The binder covers a largely hydrophobic, mostly helical patch on a response regulatory domain-containing protein from Caulobacterales. Leucine, valine and methionine side chains form the middle of this surface, which is bordered by acidic residues and a loop carrying lysine and proline.

Target sequence: MKPPSKVMIVEDEALVAMMVEDMLGDLGCEVAGSFGAVDDALAWLDSGQPAPDGAVLDVNIGGEMVFPVAEALREQGVPFVFATGYGDLPRRGFENVEVLAKPINVGALRQAIDKFRAG

Starting minibinder, 72 residues: SRRAADLAWLRRLAAASSQVPERVGEMLIAVYESDDPERAAAEAIREMRERGQDRPELHQVLPYIIARRRAQ

In silico complex, binder last:
């Protein structure tokens, strides 16, 4: 049996982050790390830790856009999805990245995570 | 049981003290335990908005709590 996927979360609202962690657990995933700020997520990605298997990124993190984290993940070959409360977001080179509408649906999250299995 | 696991999770959310006000945690548990959780959630949001304390994250978390309650 394969080890569970390790998924990174970037979300500035503690309640939402804990909700996503609960969803990931129900889907058989582990949380690689949960970060409420862009700089903390970037420092973790640059820390020499093994790369996560995927990531869930809230687009707007306390007024700061998550795109530098998305760029770092792309450079490491890590798949990811965005979450947004508006359904439409400015996409600066990320036009082909999947977007999950908030409130995040467990079924939609499962489908997105299944795609992280790019073998 | 699923209900017991849900309540344990909700108590952990409520206990996340530095980032979750105690009143918000108590409200989440009250919504889960309500006879009509959809109505309880709508009332809680209205009351917070009237106090100028609307929290955008509740619009995501409350539907999830309701869904867990209904999954019985």
């Amino acid at each position: 049996m394969k080890p569970p996927s390790k998924v990174m979360i970037v979300e500035d609202e503690a309640l939402v982050a804990m909700m996503v962690e609960d969803m990931l657990g129900d889907l058989g995933c582990e949380v690689a790390g949960s970060f409420g700020a862009v700089d903390d997520a970037l420092a973790w990605l640059d820390s020499g830790q093994p790369a996560p298997d995927g990531a869930v990124l809230d687009v707007n993190i306390g007024g700061e856009m998550v795109f530098p984290v998305a760029e770092a993940l792309r450079e490491q070959g890590v798949p990811f999805v965005f979450a947004t409360g508006y359904g439409d977001l400015p996409r600066r080179g990320f036009e082909n990245v999947e977007v999950l509408a908030k409130p995040i649906n467990v079924g939609a999250l499962r489908q997105a995570i299944d795609k992280f299995r790019a073998g | 049981s699923r209900r017991a696991a849900d309540l344990a999770w909700l108590r952990r959310l409520a206990a996340a003290s530095s980032q979750v006000p105690e009143r918000v945690g108590e409200m989440l548990i009250a919504v889960y335990e309500s006879d009509d959780p959809e109505r309880a959630a709508a009332e809680a949001i209205r009351e917070m908005r009237e106090r100028g304390q609307d929290r955008p994250e509740l619009h995501q978390v409350l539907p999830y709590i309701i869904a867990r309650r209904r999954a019985q």

All structures and binding outcomes described here come from computation, not from experiment.

In the starting model, binder Trp9 and Leu13 in helix 1 and Gln60, Val61 and Tyr64 in helix 4 together cover target Leu15, Val16, Met18, Met19 and Met23. At one edge, binder Arg68 pairs with target Asp22 and Asp26; at another, binder Glu57 lies close to target Glu13. Each variant is made by editing the best binder so far, the incumbent, and is compared with it.

## Variant 1

Ala4→Glu + Val20→Thr + Val61→Leu increases predicted affinity, and the variant becomes the incumbent. In helix 4, Val61 touches target Leu15 and Val16, whereas the longer leucine spans Leu15 and Met19, plausibly filling the hydrophobic middle better. Loop residue 20 gives up its contact with target Leu15, and position 4 in helix 1 has no stable partner before or after. Elsewhere, binder Ser17 and Val24 now meet target Leu15 and binder Pro63 meets target Pro103, while binder Gln60 leaves target Val16. The gain cannot be assigned to one edit.

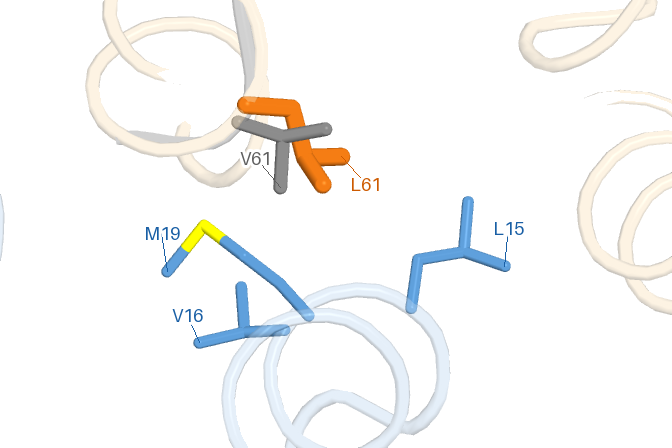
Val61→Leu, with the old side chain in gray, the new one in orange and target Leu15, Val16 and Met19 in blue. These views use one predicted model apiece and draw its polar contacts as dashes; the text goes by what most predictions agree on, which may be fewer bonds.

## Variant 2

Trp9→Arg + His59→Leu + Tyr64→Asn gives a large predicted loss and is discarded. In the incumbent, Trp9 lies against target Met18, Met19 and Asp22, while Tyr64 covers target Met19, Met23 and Val106 and hydrogen-bonds to Asp22. His59, in helix 4, only grazes target Pro103. The variant cannot be placed reliably on the target, probably because two aromatic rings suited to methionine give way to polar groups.

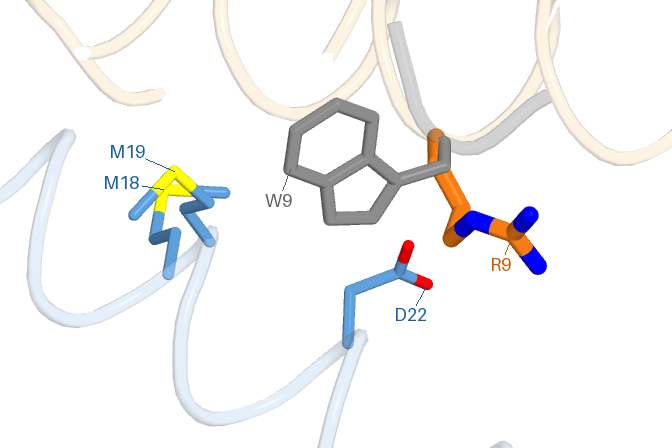
Trp9→Arg, overlaid on the earlier design's pose, with target Met18, Met19 and Asp22.

## Variant 3

With Arg12→Glu + Glu57→Pro, predicted binding is greatly reduced, and the incumbent stands. Arg12 in helix 1 only brushes target Met18, and Glu57 rests against target Glu13. No dependable complex emerges, and these modest contacts do not explain why. Proline may disturb helix 4, or the new glutamate may be unwelcome near an acidic surface.

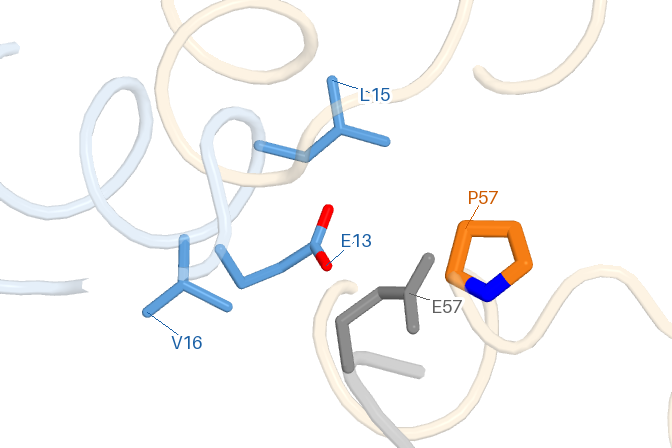
Glu57→Pro, superimposed on the earlier pose, with target Glu13, Leu15 and Val16.

## Variant 4

Predicted affinity is lower for Val24→Thr + Pro63→Trp, so neither edit is kept. Val24 in helix 2 sits against target Leu15, which the more polar threonine hardly reaches. In helix 4, tryptophan meets target Pro103 as proline does and finds no further partner. Weaker coverage of Leu15 is one possible cause, and the added bulk is another.

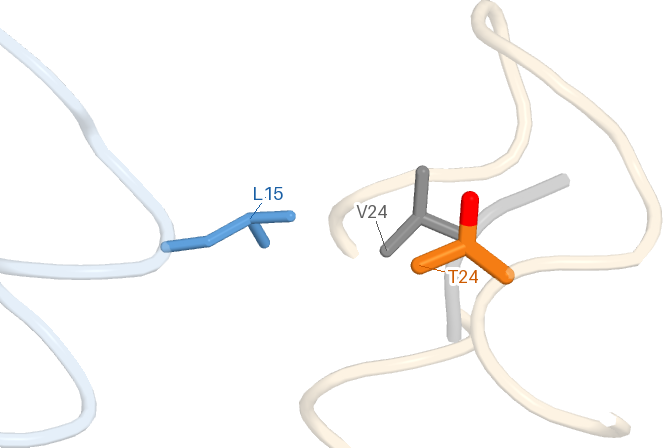
Val24→Thr beside target Leu15.

## Variant 5

Arg55→Trp + His59→Arg sharply decreases predicted affinity and is set aside. In the incumbent, loop residue Arg55 skims target Glu13, and His59 skims target Pro103. The variant has no trustworthy binding mode. Losing a positive charge near Glu13 might contribute, but such marginal contacts leave the size of the loss unexplained.

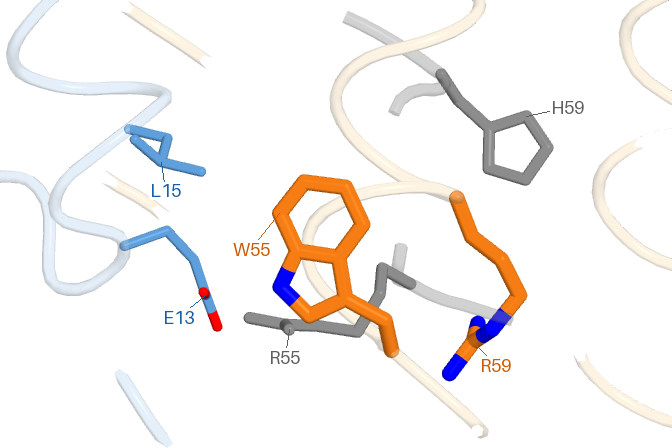
Arg55→Trp and His59→Arg with target Glu13 and Leu15.

## Variant 6

The single edit Tyr64→Leu brings a large predicted loss, and tyrosine stays. Leucine is hydrophobic, but it has neither the broad ring that covers target Met19, Met23 and Val106 nor a hydroxyl to offer Asp22. The binder no longer docks convincingly, suggesting that hydrophobicity alone is insufficient here.

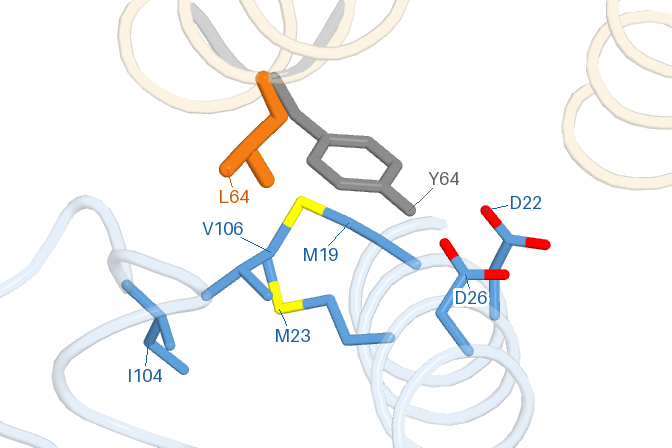
Tyr64→Leu, overlaid on the earlier pose, near target Met19, Asp22, Met23 and Val106.

## Variant 7

For Val24→Ile + Glu57→Asn + Gln60→Arg, predicted affinity is much lower, and the incumbent is retained. Before editing, binder Val24 contacts target Leu15, Glu57 contacts target Glu13, and Gln60 fits among target Met19, Lys102 and Pro103. The new placement is too uncertain to read. A long, positive arginine beside Lys102 could outweigh any relief of repulsion at Glu13, although the edits are not separated.

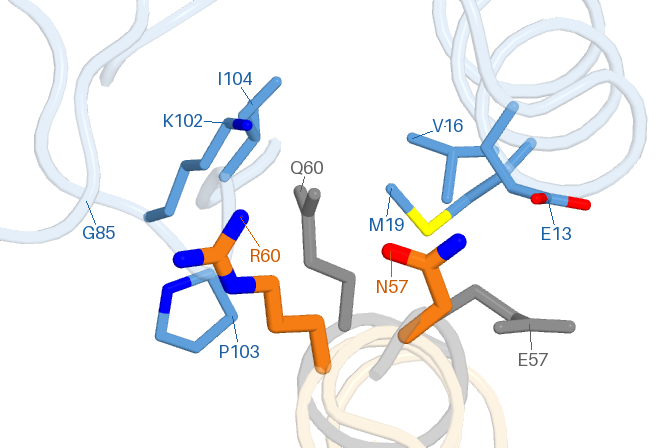
Gln60→Arg and Glu57→Asn, laid onto the earlier pose, with target Glu13, Val16, Met19, Lys102 and Pro103.

## Variant 8

Predicted binding is improved by Leu13→Ile + Glu57→Tyr, and both edits carry forward. Isoleucine keeps the leucine's contacts with target Leu15 and Met18. Tyrosine still lies against target Glu13, now without a like charge, and also reaches Leu15. Binder Gln60 regains target Val16, while binder Val24 loses target Leu15. Trading repulsion for aromatic packing is a reasonable explanation, but the isoleucine may also contribute.

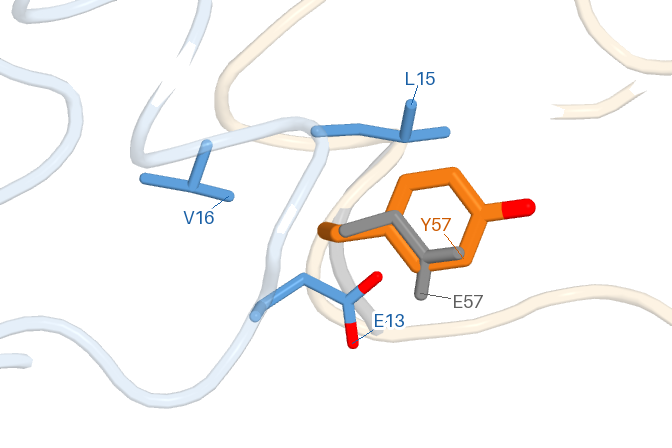
Glu57→Tyr with target Glu13, Leu15 and Val16.

## Variant 9

Ile13→Leu + Gln60→Ala greatly reduces predicted binding and is not adopted. Position 13 touches target Leu15 and Met18 with either side chain. Gln60, however, spans target Val16, Met19, Lys102 and Pro103, whereas alanine loses Lys102 and only grazes the rest. The shortened side chain is thus the likelier cause.

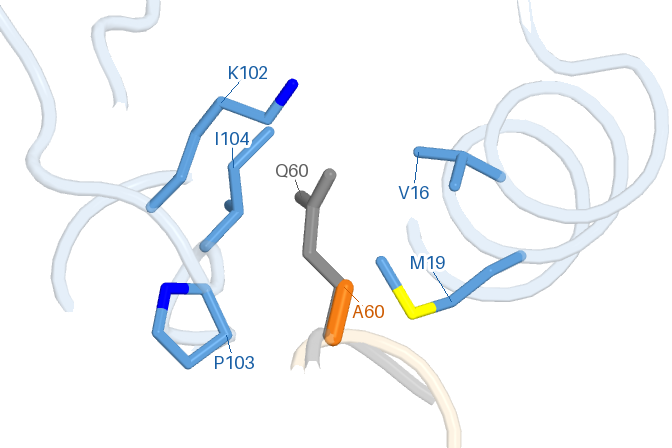
Gln60→Ala with target Val16, Met19, Lys102, Pro103 and Ile104.

## Variant 10

A large predicted loss follows Glu4→Ala + Leu61→Arg + Arg68→Ala, leaving the incumbent in place. The binder is modelled in a different orientation. Position 61 leaves target Leu15 and Met19 to lie against Met18 and form salt bridges with Glu21 and Asp22. Position 68 exchanges its salt bridges to target Asp22 and Asp26 for contact with Leu15, and position 4 remains outside the interface. The new ion pairs apparently do not compensate for the original arrangement.

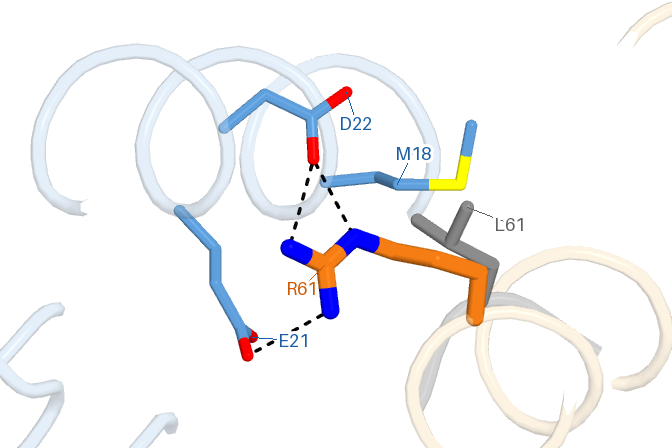
Leu61→Arg, with the old binder laid onto the new pose, beside target Met18, Glu21 and Asp22.

## Variant 11

With Trp9→Arg + Leu61→Arg + Tyr64→Arg, predicted affinity decreases steeply, and the edits are dropped. All three original side chains touch target Met19; Trp9 also hydrogen-bonds to the backbone of target Met18, and Tyr64 to target Asp22. No credible complex is found. Despite the acidic border, the middle of this site seems poorly suited to charged side chains.

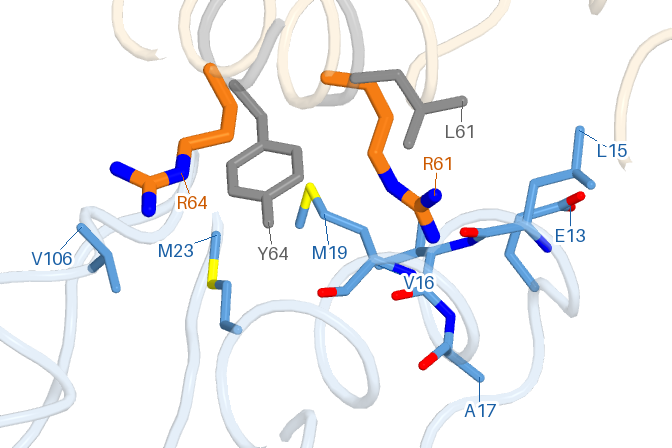
Leu61→Arg and Tyr64→Arg, overlaid on the earlier pose, with target Leu15, Val16, Met19, Met23 and Val106.

## Variant 12

Gln60→Ala alone leaves predicted affinity much lower, so glutamine is kept. Alanine retains target Met19 but loses Val16, Lys102 and Pro103, and binder Pro63 also parts from target Pro103. This edit could therefore account for variant 9 by itself, and it suggests that glutamine's reach ties the binder to both the target's helix and its neighbouring loop.

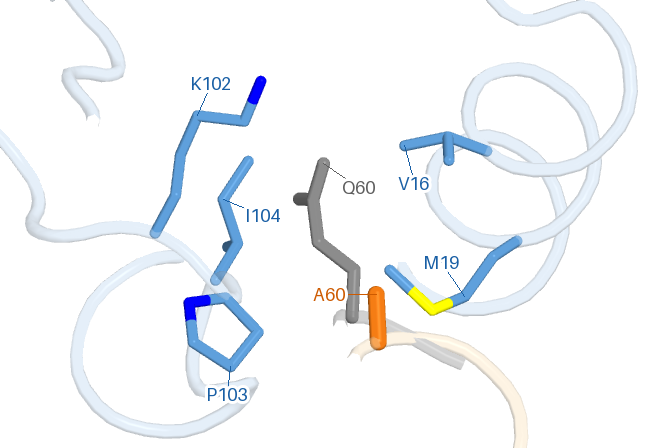
Gln60→Ala among target Val16, Met19, Lys102, Pro103 and Ile104.

## Variant 13

Ser17→Asn produces a large predicted loss and is rejected. Ser17 in helix 1 nestles against target Leu15, while asparagine makes only glancing contact. A larger polar group may fit badly beside the leucine, though this small change in contact does not fully explain the result.

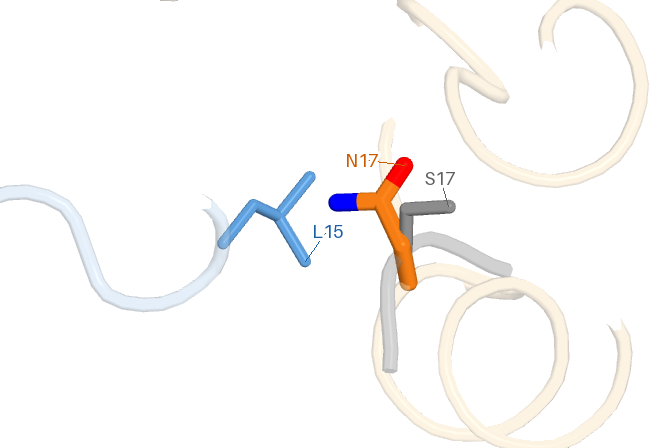
Ser17→Asn beside target Leu15.

## Variant 14

Predicted binding is strongly reduced by Tyr64→Ile, and the incumbent remains. Tyrosine covers target Met19 and Met23 and hydrogen-bonds to Asp22; with isoleucine, no bound arrangement is predicted reliably. Together with variant 6, this points to a need for the ring, the hydroxyl or both.

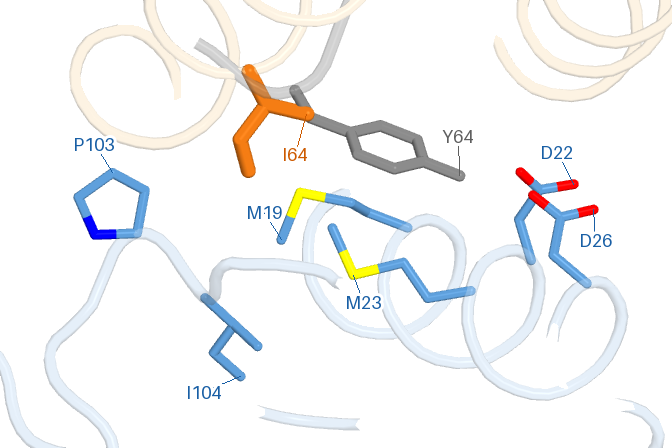
Tyr64→Ile, superimposed on the earlier pose, near target Met19, Asp22, Met23 and Asp26.

## Variant 15

Leu28→Phe yields a predicted gain and becomes the incumbent. Leu28 in helix 2 has by now no stable target contact, whereas phenylalanine just reaches target Leu15. Binder Leu61 also picks up target Val16. Because the ring's own contact is light, it may act indirectly, by adjusting how the binder's helices sit together.

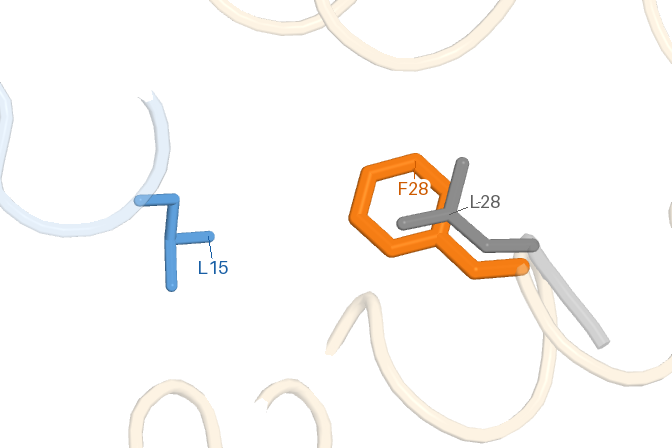
Leu28→Phe beside target Leu15.

## Variant 16

With Gln60→Leu, predicted affinity is far lower, and the edit is discarded. Glutamine in the incumbent touches target Val16, Met19 and Lys102. Leucine keeps Val16 and Lys102 but exchanges Met19 for Pro103. Since much of the contact survives, the loss may reflect leucine's branched shape or the absence of a polar amide near the lysine.

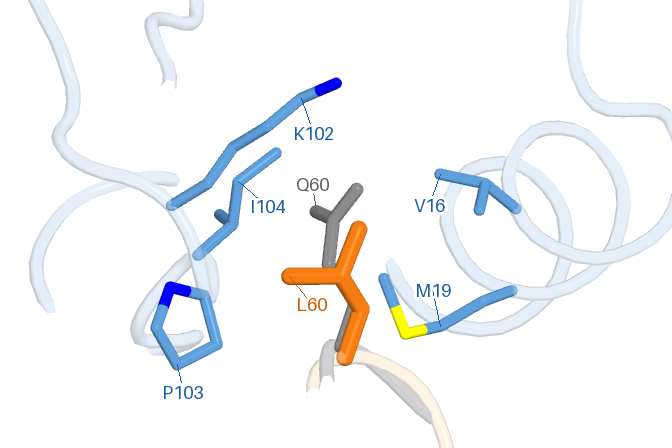
Gln60→Leu with target Val16, Met19, Lys102, Pro103 and Ile104.

## Variant 17

Arg68→His greatly decreases predicted affinity, so arginine stays in helix 4. Its salt bridges to target Asp22 and Asp26 give way to a faint contact with Asp26, and binder Tyr57 loses target Glu13. Histidine is shorter and mostly neutral, which probably makes it a poor partner for the two carboxylates.

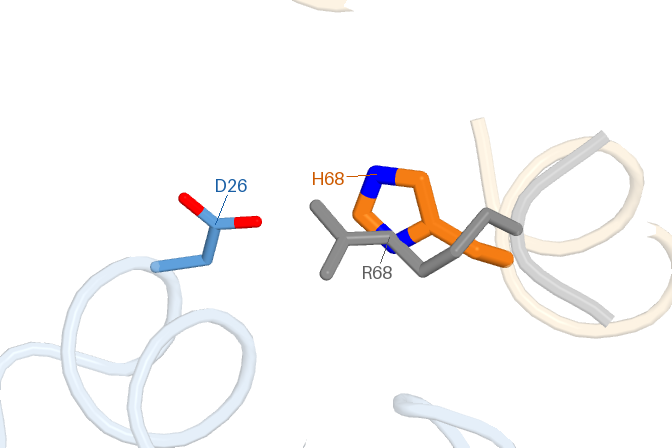
Arg68→His, with the old binder laid onto the new pose, beside target Asp26.

## Variant 18

Ile13→Phe + Gln60→Phe results in a large predicted loss and is not carried forward. In the incumbent, Ile13 rests on target Leu15 and Met18, and Gln60 on target Val16, Met19 and Lys102. The variant's position on the target is unresolved. Either ring could crowd an already filled space, and the result is consistent with the other replacements of Gln60.

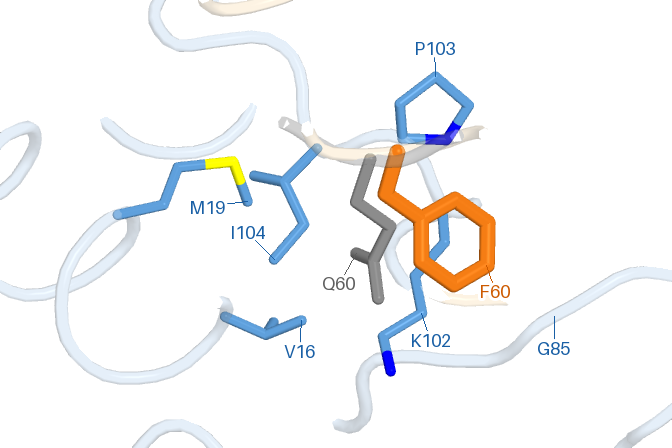
Gln60→Phe, overlaid on the earlier pose, with target Val16, Met19, Lys102 and Pro103.

## Final design and the target's preferences

The best design is variant 15, which carries Ala4→Glu + Leu13→Ile + Val20→Thr + Leu28→Phe + Glu57→Tyr + Val61→Leu. Its predicted affinity is much higher than that of the starting design, and its interface is modelled with confidence.

Final sequence: SRREADLAWLRRIAAASSQTPERVGEMFIAVYESDDPERAAAEAIREMRERGQDRPYLHQLLPYIIARRRAQ

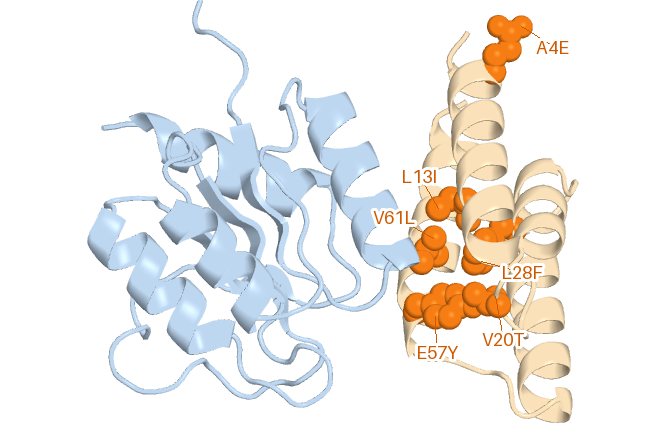
The whole final complex, with the target in pale blue, the binder in pale orange and side chains that differ from the start as orange spheres.

The predictions favor a binder that covers the target's hydrophobic middle with aromatic and aliphatic side chains. Binder Trp9 lies over target Met19, Ile13 over target Leu15 and Met18, and Leu61 over target Leu15, Val16 and Met19, although these binder positions are edited only in combinations. Around target Leu15, single edits favor a small serine over asparagine at binder position 17 and phenylalanine over leucine at 28.

The clearest predicted preferences lie in helix 4: tyrosine at 64 to cover target Met19 and Met23 and hydrogen-bond to Asp22, glutamine at 60 to reach from target Val16 and Met19 to Lys102, and arginine at 68 to pair with target Asp22 and Asp26. In the final model, binder Arg2 also pairs with target Asp26. Tyrosine at binder position 57 appears preferable to a like charge beside target Glu13, though its gain is shared with another edit.

The predictions argue against aliphatic residues at binder position 64, shortened or hydrophobic residues at 60, loss of the long positive side chain at 68, and arginines directed into the hydrophobic middle. Positive charge is favored at the acidic edge formed by target Asp22 and Asp26.